Interviewer: The starting design is a 94-residue minibinder: SEKINLTEEEKQQVFDIVFEKFKPLLYVLKKNLNNPKVQQIVAKKMFDLLKLVRFLTIKGVFTDDTINKLYLKVYLKGKELDPEVADIFTKNLQ

Its target is acylphosphatase from Cetobacterium: MKTYHFIIKGEVQGVGYRITAYLNATRLGITGSVKNLSNDNVEVFAQGDEKIIDNFKKYLKIGSSMSRVSEIDEDILDKPEFKDFQVIY

How does the binder sit?

Designer: Every structure and binding effect here is a model prediction, not an experimental finding. Binder helix 2 lies against target loop residues G14, V15, S65 and M66. Helix 3 meets the target's G14, R18, I19, L23, N36 and Y89. Helix 4 and the tail reach target T20, L23, Y59, G63 and S65. Each step is compared with the parent, the best design so far.

Interviewer: Is binding impaired by the replacement Y71V?

Designer: Yes, it's predicted to be impaired. The helix 3 tyrosine rests against target I19, which valine may be too short to cover. The variant has no reliable pose to confirm that.

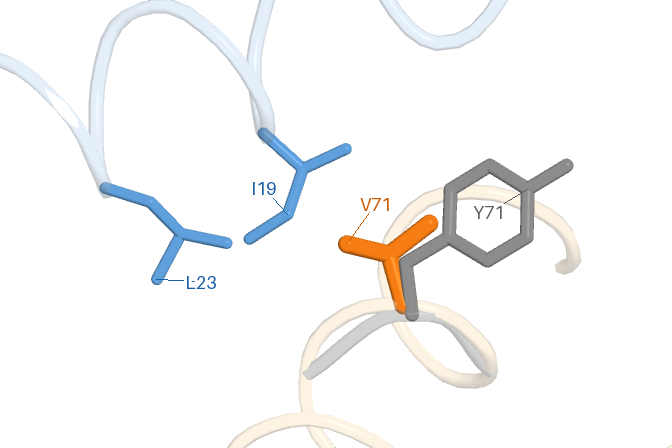
Y71V overlaid on the parent's pose near target I19 and L23, with the old side chain gray, the new orange and target residues blue. Dashes in these pictures mark polar contacts in a single prediction; the text goes by what most predictions agree on, which may be fewer bonds.

Interviewer: Does the Y71E variant bind more tightly than the parent?

Designer: No, far less tightly in the model. Its placement is uncertain, but a charged glutamate probably makes a poor neighbor for the target's hydrophobic I19.

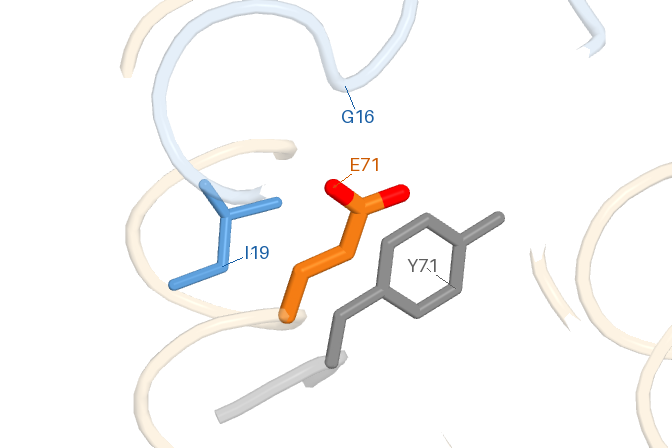
Y71E with target G16 and I19.

Interviewer: Claim: the variant with F47P and L93N binds about as well as the parent. True or false?

Designer: False; predicted binding is far worse, with no dependable pose. Binder F47 lies against target S65 and M66, while binder L93 forms a backbone hydrogen bond with that serine. Proline may disrupt helix 2, though either replacement could be responsible.

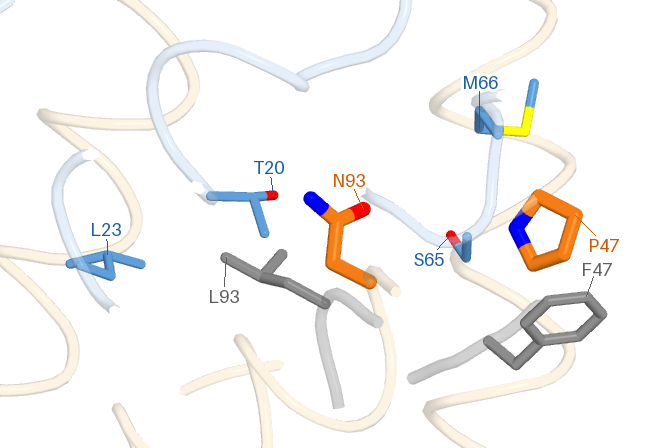
F47P and L93N with target T20, L23, S65 and M66.

Interviewer: Is binding better after T90L, or not?

Designer: Better, the model says, and this becomes the parent. Both side chains touch target L23 from helix 4, but leucine probably offers it more hydrophobic surface and suits a helix better. Elsewhere, binder F47 loses contact with target S65.

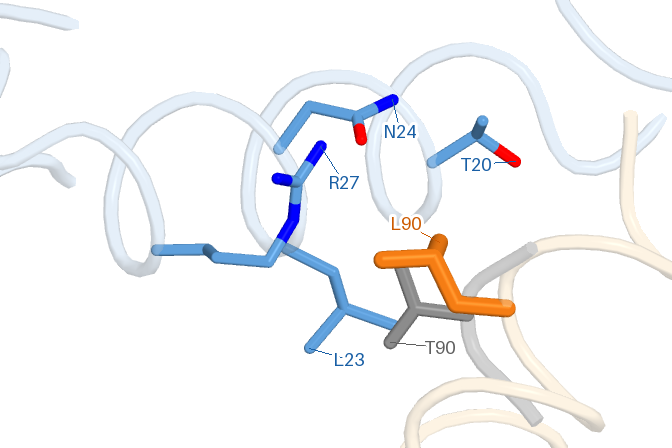
T90L with target T20, L23, N24 and R27.

Interviewer: Do L50Y and D65Y together reduce affinity?

Designer: Yes, predicted affinity decreases. Binder Y50 settles against target S65. Binder Y65 still touches target Y89 but lacks the aspartate's salt bridge to target R18. That lost charge pair is a plausible cause, though this step doesn't isolate it.

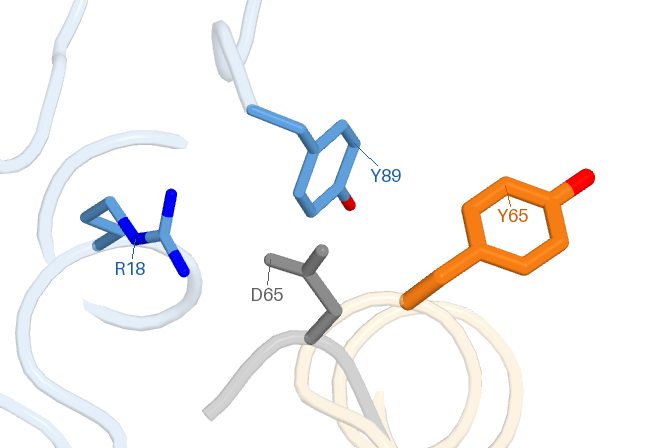
D65Y with target R18 and Y89.

Interviewer: How would you describe the impact of K51L with Y71I?

Designer: Negative, according to the prediction. Binder K51 lies against target M66, whereas leucine finds no consistent partner. Binder I71 still meets target I19, but without a ring's broad face. Either difference could matter.

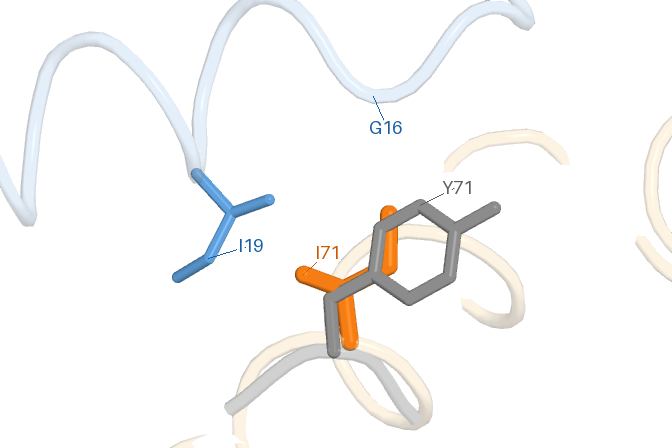
Y71I with target G16 and I19.

Interviewer: Is binding impaired by L50F?

Designer: Not at all; predicted binding is enhanced, and the replacement is kept. The helix 2 leucine only grazes target S65 and M66, while phenylalanine presses against the methionine, a good partner for aromatic rings. Binder F47 also regains target S65, and binder L93 reaches target T20.

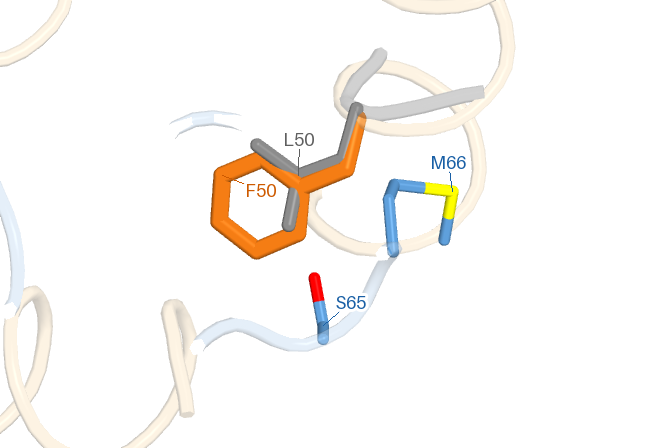
L50F with target S65 and M66.

Interviewer: Does the D65E variant bind more tightly than this new parent?

Designer: No, it's predicted to bind far less tightly. Binder D65 pairs with target R18 and touches target Y89. Glutamate keeps the charge but adds a carbon, suggesting that length matters, although there is no trustworthy pose to show how.

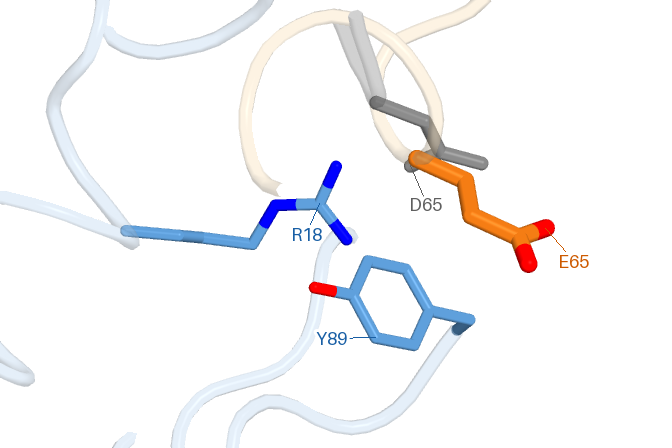
D65E with target R18 and Y89.

Interviewer: Claim: F47D with Q94A leaves binding about the same. True or false?

Designer: False; modelled binding is far worse. Binder D47 only brushes target M66, and binder A94 gives up the glutamine's packing against target T20 and Y59. Both smaller side chains probably leave useful surface uncovered.

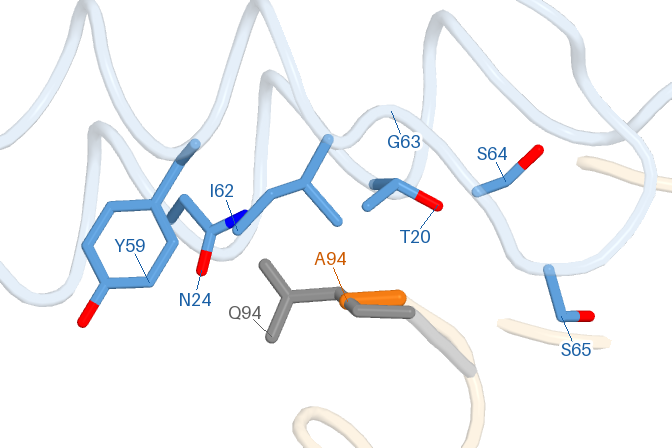
Q94A with target T20, N24, Y59 and I62 through S65.

Interviewer: Is binding better after D64G and Q94R, or not?

Designer: It's predicted to be far worse, and the pose is uncertain. Binder D64 hydrogen-bonds to the target's G14 backbone and N36, and pairs with its R18. Glycine has no side chain to offer them, though arginine at the tail may also hurt.

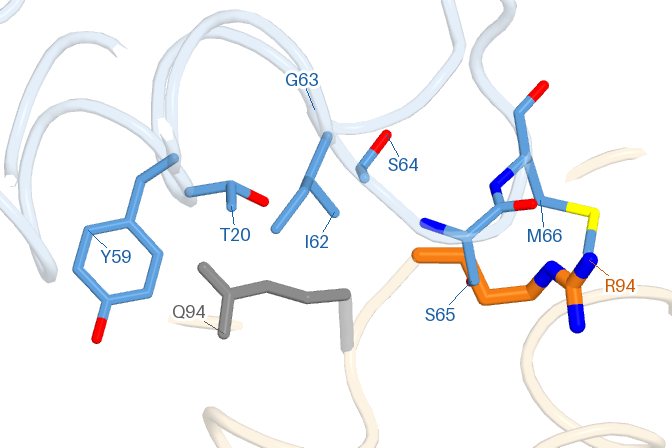
Q94R overlaid on the parent's pose near target T20, Y59 and I62 through M66.

Interviewer: Do D64L and N92L reduce affinity?

Designer: Yes, computed affinity drops sharply, again without a reliable pose. Binder N92 only skims target S65, so losing the aspartate's polar network is the likelier cause, but the effects aren't separated.

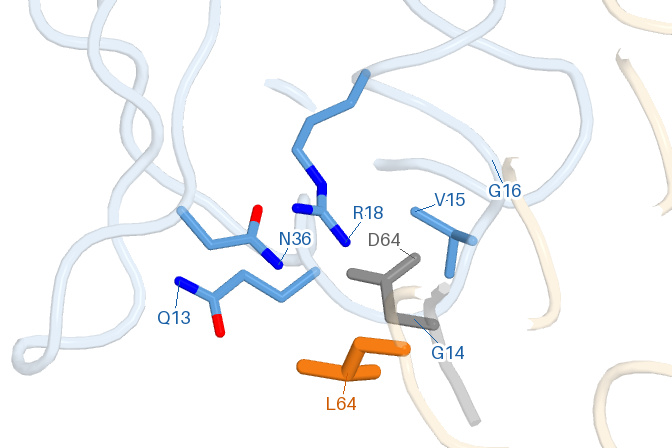
D64L with target Q13 through G16, R18 and N36.

Interviewer: How would you describe the impact of N68I?

Designer: Strongly negative, in the prediction. The helix 3 asparagine hydrogen-bonds to the backbone of target I19. Isoleucine touches target I19 and V87 but loses that bond, and binder R54 lets go of target G14 and V15. A branched hydrophobic group seems ill suited here.

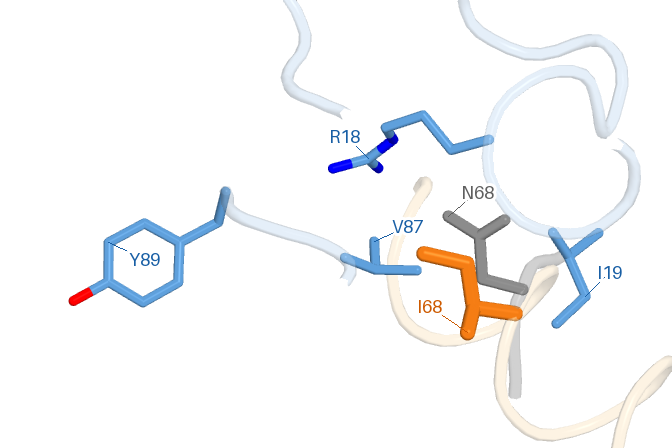
N68I with target R18, I19, V87 and Y89.

Interviewer: Is binding impaired by N68D with D87E?

Designer: Not at all; it's predicted to be greatly enhanced, and both carry forward. Binder D68 stays against target I19, trading the backbone bond for a salt bridge to target R18, which binder D64 relinquishes. On helix 4, E87 forms a salt bridge with target R27, which the shorter aspartate hardly reaches. Either new pairing could contribute.

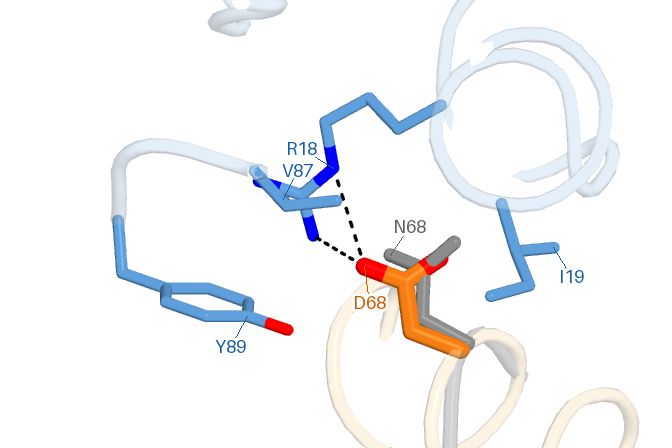
N68D with target R18, I19, V87 and Y89.

Interviewer: Does the D68G variant bind more tightly than that parent?

Designer: No, less tightly, as modelled. Glycine loses the salt bridge to target R18 and most contact with target I19. Binder D64 pairs with the arginine again, apparently without making up the difference.

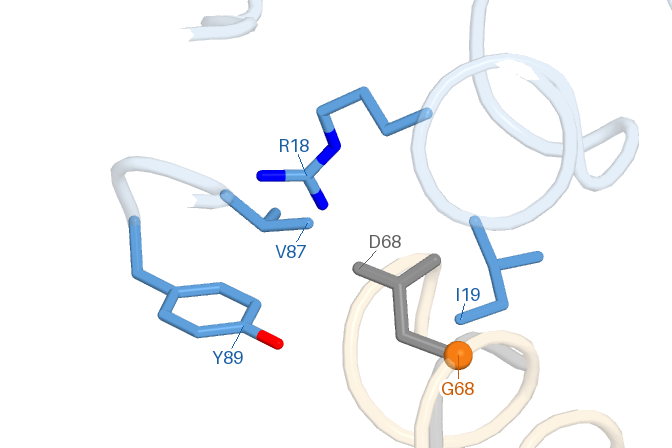
D68G with target R18, I19, V87 and Y89.

Interviewer: Claim: the E87H variant and the parent bind about equally. True or false?

Designer: True, about equally in the prediction, so the parent stays. Histidine makes no lasting target contact, so the bridge to target R27 seems dispensable. That hints that N68D supplies more of the earlier gain.

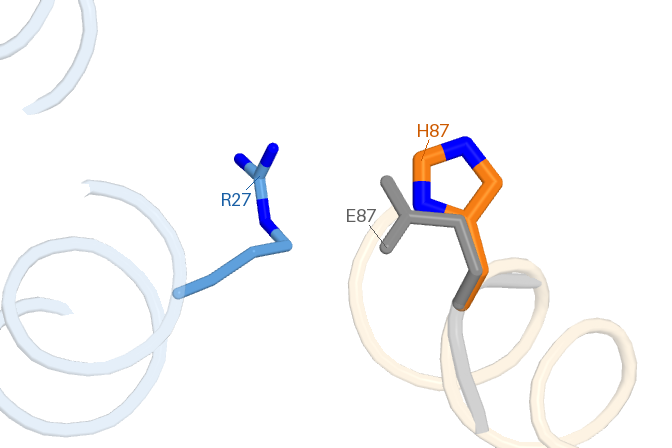
E87H with target R27.

Interviewer: Is binding better after Y71W, or not?

Designer: No, computed binding is far worse. Tryptophan still meets target I19, but binder F50, L90 and L93 lose target M66, N24 and T20, respectively. The larger ring may shift the binder's seating.

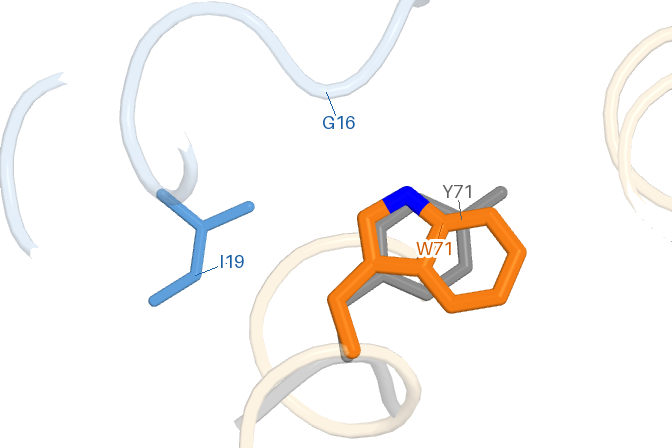
Y71W with target G16 and I19.

Interviewer: Does L90Y reduce affinity?

Designer: Yes, predicted affinity falls steeply. Tyrosine keeps the leucine's contacts with target L23, N24 and R27, even adding a hydrogen bond to the asparagine. Binder T57 and L93 lose target G14 and T20, while other contacts form. Bulk may be the trouble, but the contacts don't clearly explain such a drop.

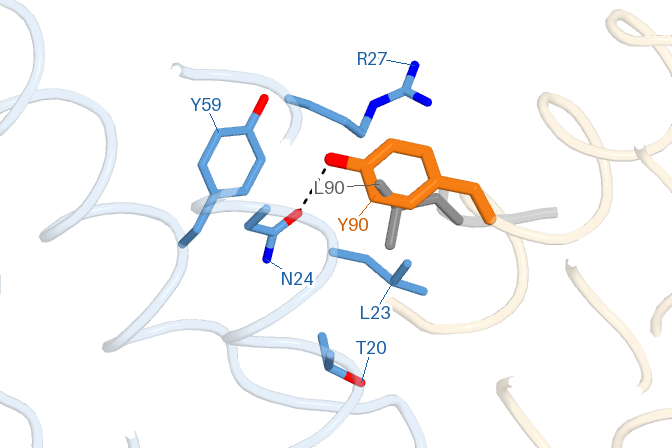
L90Y with target T20, L23, N24, R27 and Y59.

Interviewer: How would you describe the impact of F47R with R54H?

Designer: Negative, in the model. Binder R47 loses target M66 and scarcely reaches target S65. Binder H54 keeps the methionine contact but loses target V15 and the hydrogen bond to the target's G14 backbone. Both may loosen helix 2's hold on the loops.

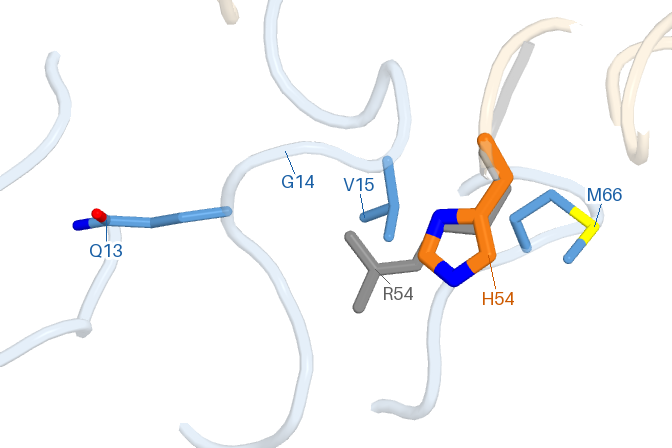
R54H with target Q13, G14, V15 and M66.

Interviewer: Is binding impaired by Y71F with Q94Y?

Designer: Yes, predicted binding is severely impaired. Binder F71 still meets target I19, and binder Y94 adds contacts with target I62 and G63. However, binder R54 and D64 both lose their hydrogen bonds to the target's G14 backbone, which may outweigh the added packing. Neither replacement can be singled out.

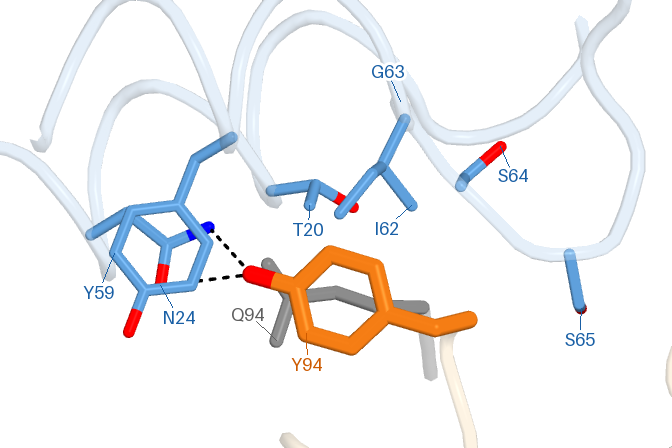
Q94Y with target T20, N24, Y59 and I62 through S65.

Interviewer: Which design comes out best overall?

Designer: The one carrying L50F, N68D, D87E and T90L, predicted to bind far better than the start: SEKINLTEEEKQQVFDIVFEKFKPLLYVLKKNLNNPKVQQIVAKKMFDLFKLVRFLTIKGVFTDDTIDKLYLKVYLKGKELDPEVAEIFLKNLQ

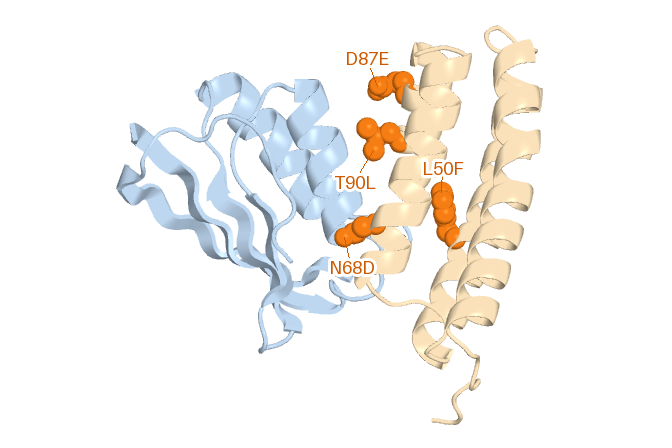
The final complex, with the target pale blue, the binder pale orange and side chains that differ from the start as orange spheres.

Interviewer: What does this target want from a binder?

Designer: The predictions favor hydrophobic side chains of fitting size: binder F47 and F50 against target M66, binder Y71 against target I19, and binder L90 against target L23. They also favor aspartates at binder positions 65 and 68 facing target R18, with binder R54 and D64 bonding to the target's G14 backbone. Binder K51 and Q94 seem worth keeping, though the evidence for them, as for F47, R54 and D64, comes only from paired replacements. The salt bridge from binder position 87 looks optional.

On the binder, the predictions argue against lengthening D65, putting isoleucine or glycine at 68, making 71 smaller, acidic or bulkier, and placing tyrosine at 90. An added local contact is no assurance of better predicted binding, particularly when contacts elsewhere give way.